An arginine projected from one helix of the target, a bacterial DUF4440 domain-containing protein, and met both helices of a 94-residue starting minibinder. All structures and binding effects described here came from prediction, not laboratory testing.

Target sequence: MSHLERSLVKAELDRLTMKFFQAVSFEPGEAPSYASIAALFIERGLLIKNVGSAPEISSVQEFIAPREALVGSGTLTRFHESEISESTLIFGNVAHRFSAYAKSGTLNAKPFEARGMITTQFVNTPEGWKMSAMAWDDERPGLSIDKATEHSS

Starting binder: GLFARLRALQRFLRYLQRDLRQARQERRQAEQRREQEGPTDAIEELIAELRYVEEVLEDLIADTRQDIAEVKERIRRSGLGGASAADLALLAED

Structure prediction before any mutation:
């Protein structure tokens, strides 16, 4: 894989990741673009929240539906998620990305904030690169993104 | 927030533009080689690959510019309260 070809693949993976975070983020008075998430994933793609005591494994629609309900009822009125840093490895038609993220929002009129790590798996398909799985966990006492990323400025 | 997203998109746009300039330079160099040394299968394949890379980068740049425009409009609708001078400069950036 040439340097330019690799840079092109990396740019596409960056774009997919940015579109995911854009799709889950919205301001008060806006409708989020949750439906656009499906185009980012393969049909049988998985999203796995592993913040609690056991993983919550979802299809794309199982991820979207409860969030649509929270927004529609006025329970969730703001959500922002963005990538702080990433490490991406590409081998032919497969790739993985390990990202630190920050999220914030307003749930039941109470603000919340969290940071964490998300791992994203990608596959190249006849329709282009797609996500096949995402899994994430939030920071908590004894678990910090600073140690997970080992970044120095 | 929306300004952090705008900053990330504009950084990404600049990275894509740099890559496009590099691909165009490499293609022109390969075309010069072809004129000087005559066509070969390898040179023709390289030129074709670089043209494809340029086309995809141009599409990514257009998509990113559209995303930037959308985020700027969302910022305008939400108001500019609490915006820093750096944030306002991001709105002015093309």
């Amino acid at each position: 894989m040439s340097h330019l070809e690799r840079s092109l693949v990396k740019a596409e993976l960056d774009r997919l990741t940015m579109k995911f975070f854009q799709a889950v983020s919205f301001e008060p008075g806006e409708a989020p673009s949750y439906a656009s998430i499906a185009a980012l994933f393969i049909e049988r793609g998985l999203l796995i929240k592993n913040v609690g005591s056991a993983p919550e494994i979802s299809s794309v629609q199982e991820f979207i539906a409860p969030r649509e309900a929270l927004v529609g009822s006025g329970t969730l009125t703001r959500f922002h998620e963005s990538e702080i840093s990433e490490s991406t490895l590409i081998f032919g038609n497969v790739a993985h990305r390990f990202s630190a993220y920050a999220k914030s929002g307003t749930l039941n009129a109470k603000p919340f904030e969290a940071r964490g790590m998300i791992t994203t798996q990608f596959v190249n398909t006849p329709e282009g690169w797609k996500m096949s799985a995402m899994a994430w966990d939030d920071e908590r006492p004894g678990l910090s993104i600073d140690k997970a990323t080992e970044h120095s400025s | 927030g929306l300004f952090a997203r705008l900053r990330a998109l504009q950084r990404f746009l600049r990275y894509l533009q740099r890559d496009l300039r590099q691909a165009r330079q490499e293609r022109r160099q390969a075309e010069q080689r072809r004129e000087q040394e005559g066509p070969t299968d390898a040179i023709e394949e390289l030129i074709a690959e670089l043209r494809y890379v340029e086309e995809v980068l141009e599409d990514l740049i257009a998509d990113t510019r559209q995303d930037i425009a959308e985020v700027k409009e969302r910022i305008r609708r939400s108001g500019l309260g609490g915006a820093s001078a750096a944030d306002l400069a991001l709105l002015a950036e093309d």

Substitutions were made in the binder, and each variant was compared with the baseline, the best design up to that point.

## Glu26Lys, Leu60Tyr and Asp63Ser

Our calculations indicated that Glu26Lys, Leu60Tyr and Asp63Ser together strongly disfavored complex formation, leaving no reliable binding mode. Originally, Glu26 grazed target Leu4, Leu60 lay against target Arg15, and Asp63 formed a salt bridge with target Lys19. Added bulk or lost charge pairing may have been responsible, but the effects could not be separated.

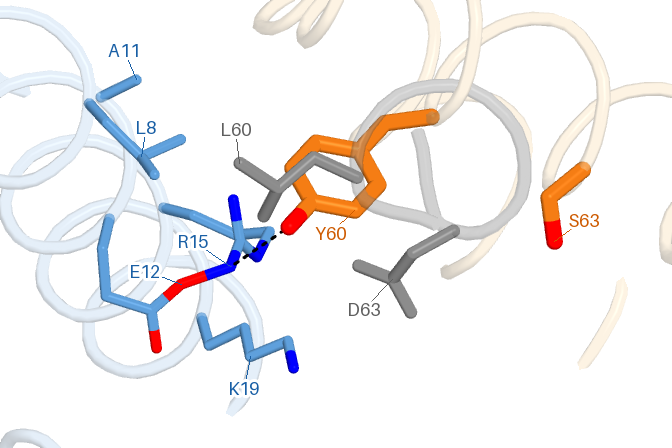
Leu60Tyr and Asp63Ser near target Arg15 and Lys19, with old side chains gray, new ones orange and target residues blue. These views use one predicted model apiece and draw its polar contacts as dashes; a bond that most other predictions lack is treated as absent in the text.

## Arg5Ile

Following Arg5Ile, predicted binding was enhanced, and this variant became the baseline. The arginine in the first helix had rested on target Gln22; isoleucine also reached target His80, suggesting that a compact, nonpolar side chain fitted better. On the second helix, Asp63 lost its bridge to target Lys19, while Asp67 gained one to target Arg15.

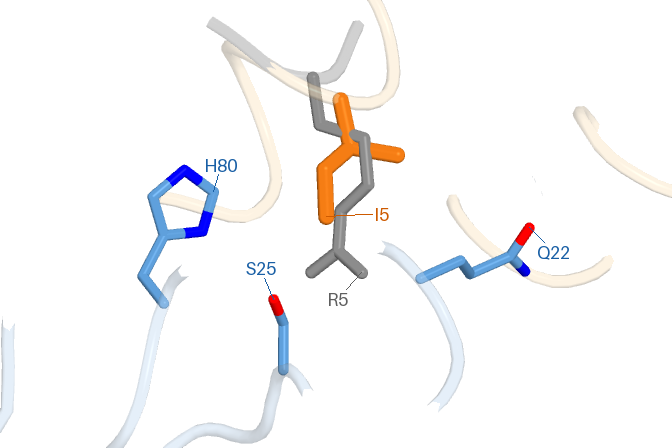
Arg5Ile with target Gln22 and His80.

## Ala8Arg

Carrying Ala8Arg, the binder was predicted to bind worse than the baseline. Alanine had only brushed target Met18. Arginine extended toward target Ser82 and Glu83 but formed no salt bridge, so its length and charge apparently brought little in return.

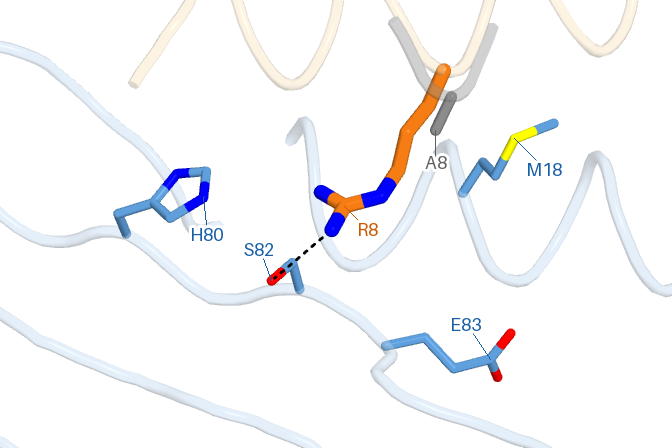
Ala8Arg with target Met18, Ser82 and Glu83.

## Val53Ile and Leu60Lys

Versus the baseline, Val53Ile with Leu60Lys was expected to bind far worse, and no dependable complex emerged. Val53 had contacted target Leu4 and Leu8, and Leu60 target Glu12. Lysine might have paired with that glutamate, but it also brought positive charge near target Arg15. Neither substitution was isolated here.

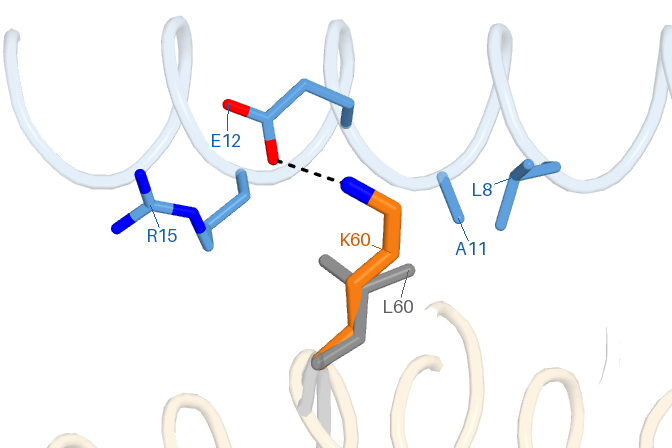
Leu60Lys with target Glu12 and Arg15.

## Asp67Tyr and Arg77Lys

With Asp67Tyr and Arg77Lys, the modelled complex seemed much more loosely bound, its arrangement uncertain. Asp67 had bridged target Arg15 and Lys19, whereas Arg77 only skimmed target Glu30. Putting a bulky ring between the basic residues was the likelier cause, since the other exchange conserved charge.

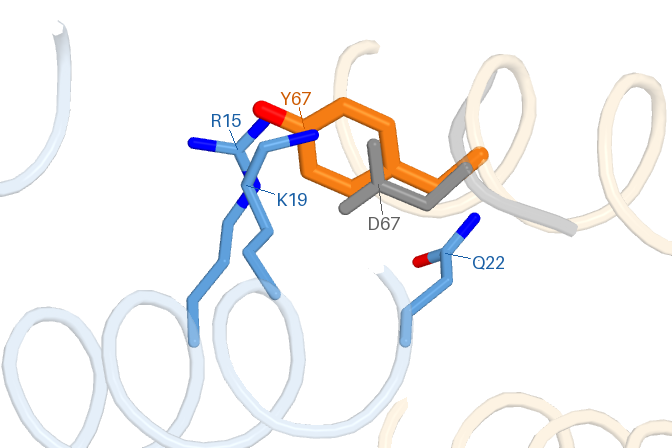
Asp67Tyr overlaid on the baseline complex, near target Arg15 and Lys19.

## Thr64Lys

Our calculations indicated that Thr64Lys greatly disfavored association, with no trustworthy placement of the binder. Threonine had made only slight contact with target Arg15. A long, positive side chain there was probably repelled by that arginine and nearby target Lys19.

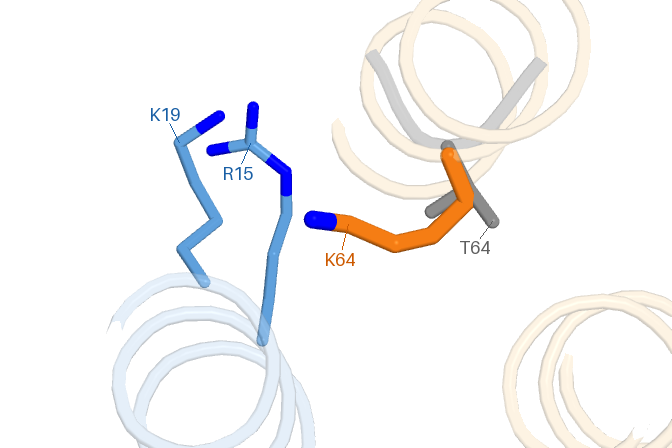
Thr64Lys overlaid on the baseline complex, beside target Arg15 and Lys19.

## Ala8Val and Asp67Arg

Following Ala8Val and Asp67Arg, predicted binding was sharply reduced, and no convincing complex formed. Ala8 had lain at the fringe of target Met18. Arginine at 67 replaced the partner of target Arg15 and Lys19 with a large side chain of their own charge, a plausible cause, although valine may have contributed.

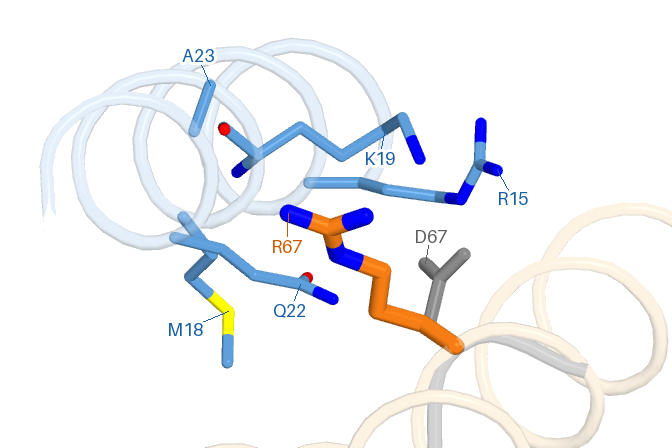
Asp67Arg overlaid on the baseline complex, near target Arg15 and Lys19.

## Leu57Tyr

Carrying Leu57Tyr, the binder was computed to bind better, and the substitution was retained. Tyrosine preserved the leucine's packing against target Leu8 and added a hydrogen bond to that residue's backbone, a combination that may explain the gain. Binder Asp63 regained its bridge to target Lys19, while Asp67 lost the one to target Arg15.

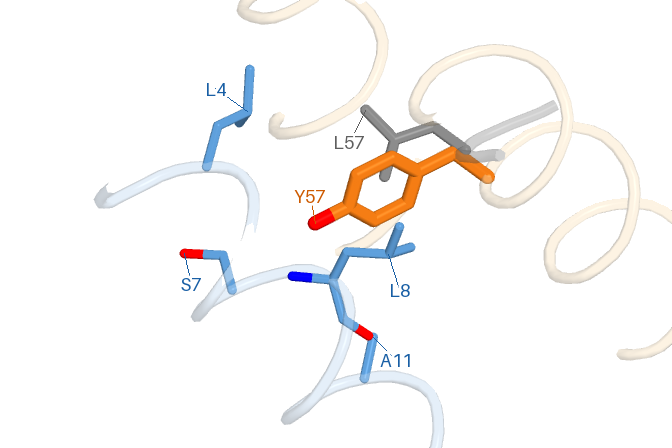
Leu57Tyr with target Ser7 and Leu8.

## Arg74Gln

Versus the baseline, Arg74Gln was predicted to bind far worse, without a credible binding mode. Arg74, on the second helix, had gripped a target loop through a salt bridge to Glu30 and a hydrogen bond to the Ser25 backbone. Shorter, neutral glutamine could not supply that charge pair.

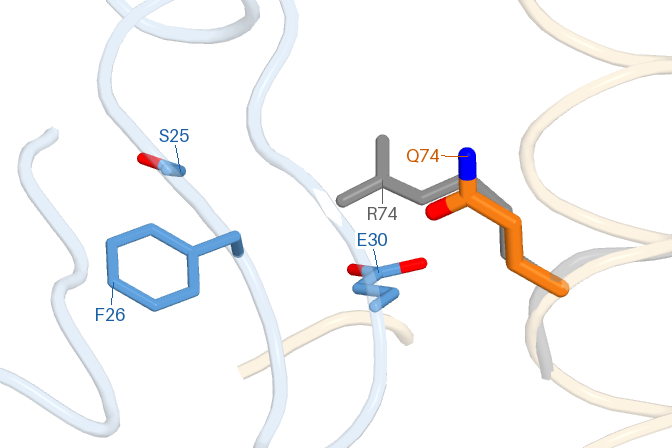
Arg74Gln overlaid on the baseline complex, near target Ser25 and Glu30.

## Val53Ile and Ser78Gln

With Val53Ile and Ser78Gln, the modelled complex seemed more tightly bound, and both entered the baseline. Isoleucine lay against target Leu8, as valine had. Ser78 had lacked a consistent partner, but the longer glutamine rested on target Glu27 and hydrogen-bonded to the backbone of target Pro28. Either could have helped, and this tolerance of Ile53 pointed to Lys60 as the earlier liability.

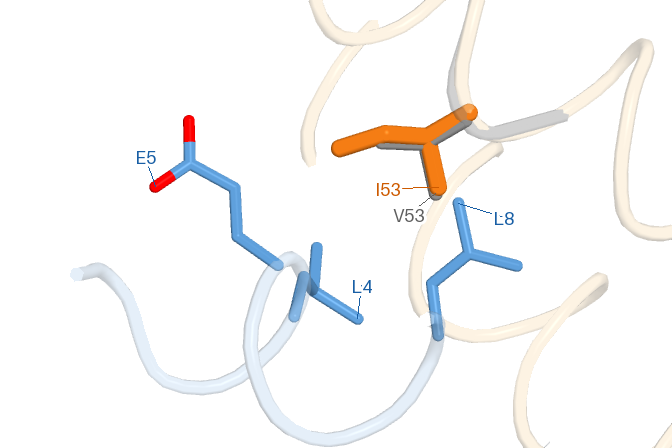
Val53Ile with target Leu4, Glu5 and Leu8.

## Arg74Ile

Our calculations indicated that Arg74Ile heavily disfavored complex formation, leaving the binder's position unresolved. Nonpolar isoleucine could not replace the salt bridge to target Glu30, again implying a need for charge and reach.

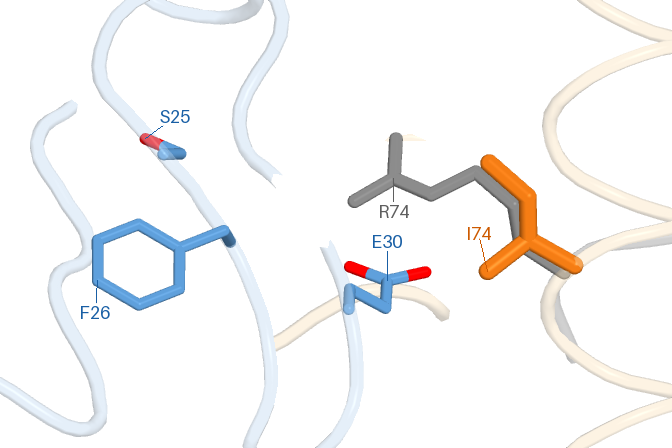
Arg74Ile overlaid on the baseline complex, near target Ser25 and Glu30.

## Arg74Glu

Following Arg74Glu, predicted binding was greatly reduced. The binder adopted a different placement, in which Glu74 had no persistent target contact. Charge reversal presumably turned attraction to target Glu30 into repulsion.

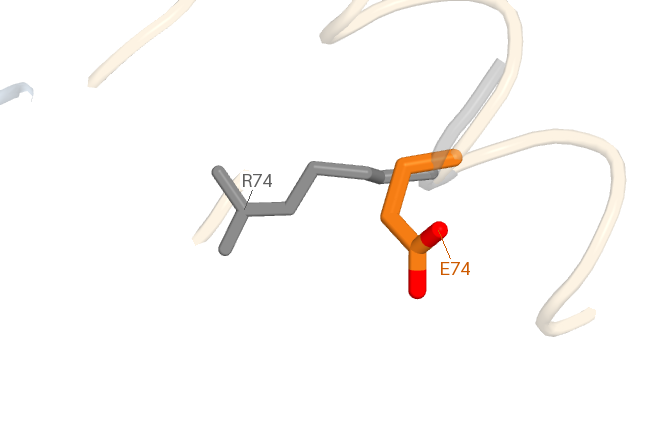
Arg74Glu with the old binder overlaid on the new placement, where no target residue was near enough to draw.

## Leu9Asn

Carrying Leu9Asn, the binder was expected to bind about as well as the baseline, which was kept. Asparagine maintained leucine's contact with target Met18 and hydrogen-bonded to target Gln22. Elsewhere, binder Asp67 gained a bridge to target Arg15 while Asp63 lost its bridge to target Lys19, so the changes may have cancelled.

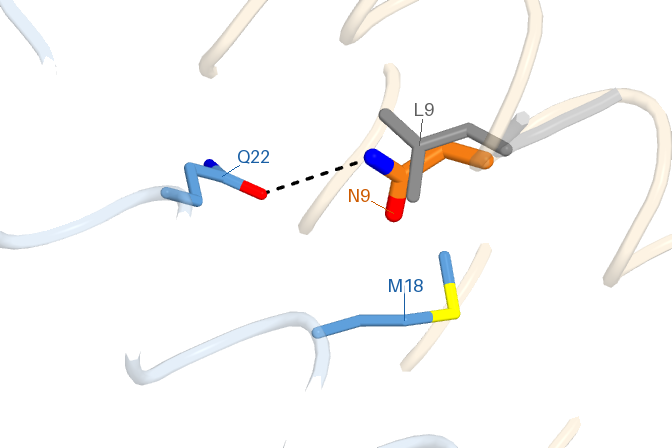
Leu9Asn with target Met18 and Gln22.

## Leu9Asn, Val56Lys and Asp67Ser

Versus the baseline, the variant with Leu9Asn, Val56Lys and Asp67Ser was predicted to bind better, and all were carried forward. Position 9 traded packing on target Met18 for a hydrogen bond to target Arg15. Ser67 also hydrogen-bonded to that arginine, replacing the aspartate's bridge to target Lys19. Lys56 lay against target Leu8 as valine had, probably through its hydrocarbon stem, and binder Tyr57 gained a bond to the target Ser7 backbone.

Because Leu9Asn alone had been neutral, the gain presumably required at least one of the other substitutions. Position 67 evidently did not need a negative charge in this setting.

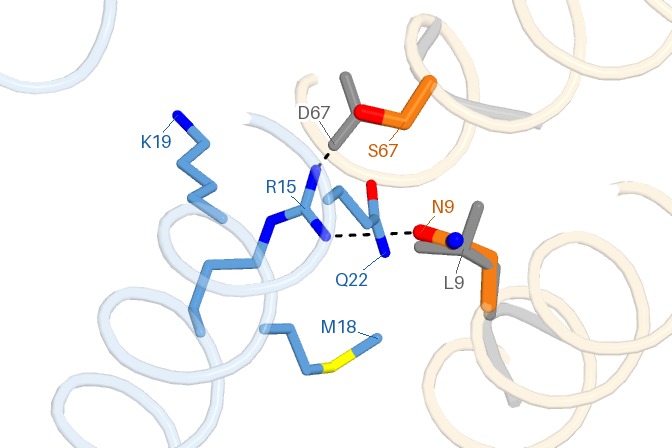
Leu9Asn and Asp67Ser with target Arg15, Met18 and Lys19.

## Asp19Leu

With Asp19Leu, the modelled complex seemed about as tightly bound, and the baseline stood. Aspartate had grazed target Leu4 and Ser7, while leucine grazed target Ser7 and Ala11. The position was probably too peripheral to reward a hydrophobic side chain.

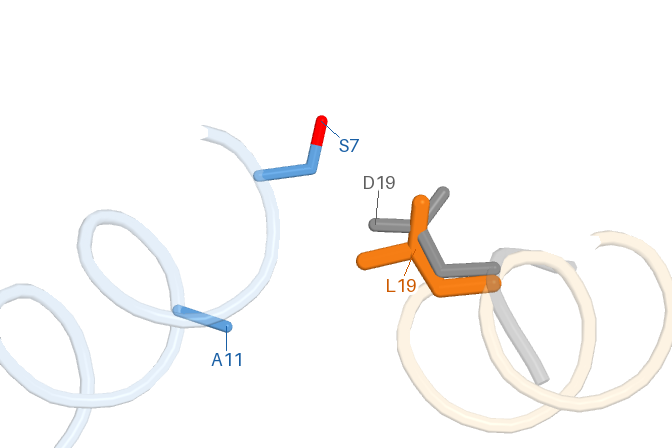
Asp19Leu with target Ser7 and Ala11.

## Leu2Ala, Tyr15Met and Ser67Met

Our calculations indicated that Leu2Ala, Tyr15Met and Ser67Met together disfavored complex formation. Shortening Leu2 removed its contact with target Glu27, and Met15 kept only a glancing contact with target Ala11. Met67 lost the serine's hydrogen bond to target Arg15, and binder Asn9 and the Asp63 backbone lost theirs too. Disruption of this network was a plausible, though not isolated, cause.

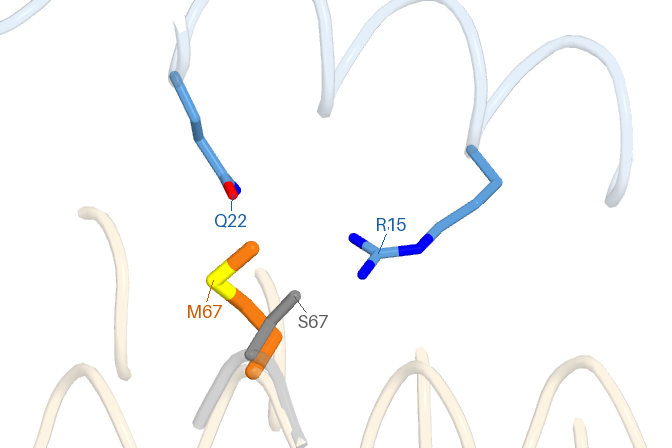
Ser67Met with target Arg15 and Gln22.

## What the predictions favored

The best design carried Arg5Ile, Leu9Asn, Val53Ile, Val56Lys, Leu57Tyr, Asp67Ser and Ser78Gln. It was predicted to bind far better than the starting binder, through a confidently modelled interface.

Final binder: GLFAILRANQRFLRYLQRDLRQARQERRQAEQRREQEGPTDAIEELIAELRYIEEKYEDLIADTRQSIAEVKERIRRQGLGGASAADLALLAED

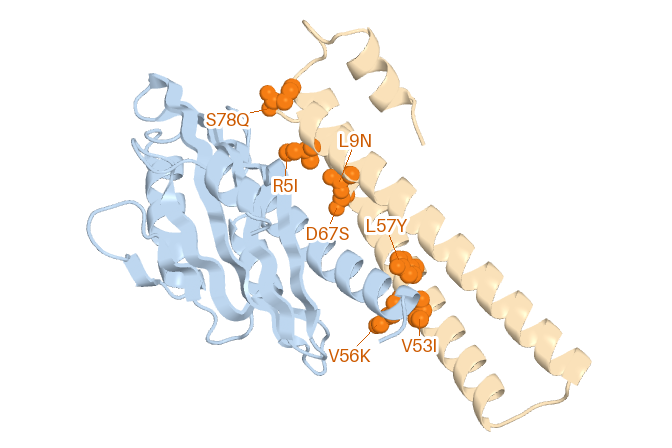
The final complex, with the target pale blue, the binder pale orange and substituted side chains as orange spheres.

Around target Arg15, the predictions favored short polar or acidic partners, namely binder Asn9, Asp63 and Ser67, flanked by hydrophobic Phe12 and Leu60. Target Leu8 suited packing from binder Ile53, Lys56 and Tyr57, whose hydroxyl could also reach the target backbone. Nonpolar Ile5 suited target Gln22 and His80. At the target loop, binder Arg74 paired with Glu30, supported by Leu2 and a long, polar Gln78.

The predictions argued against replacing binder Arg74 or placing arginine at position 8 or lysine at 64. Less certainly, because those substitutions came in groups, they also disfavored bulky or positive replacements at 60 and 67, beside the target's basic patch.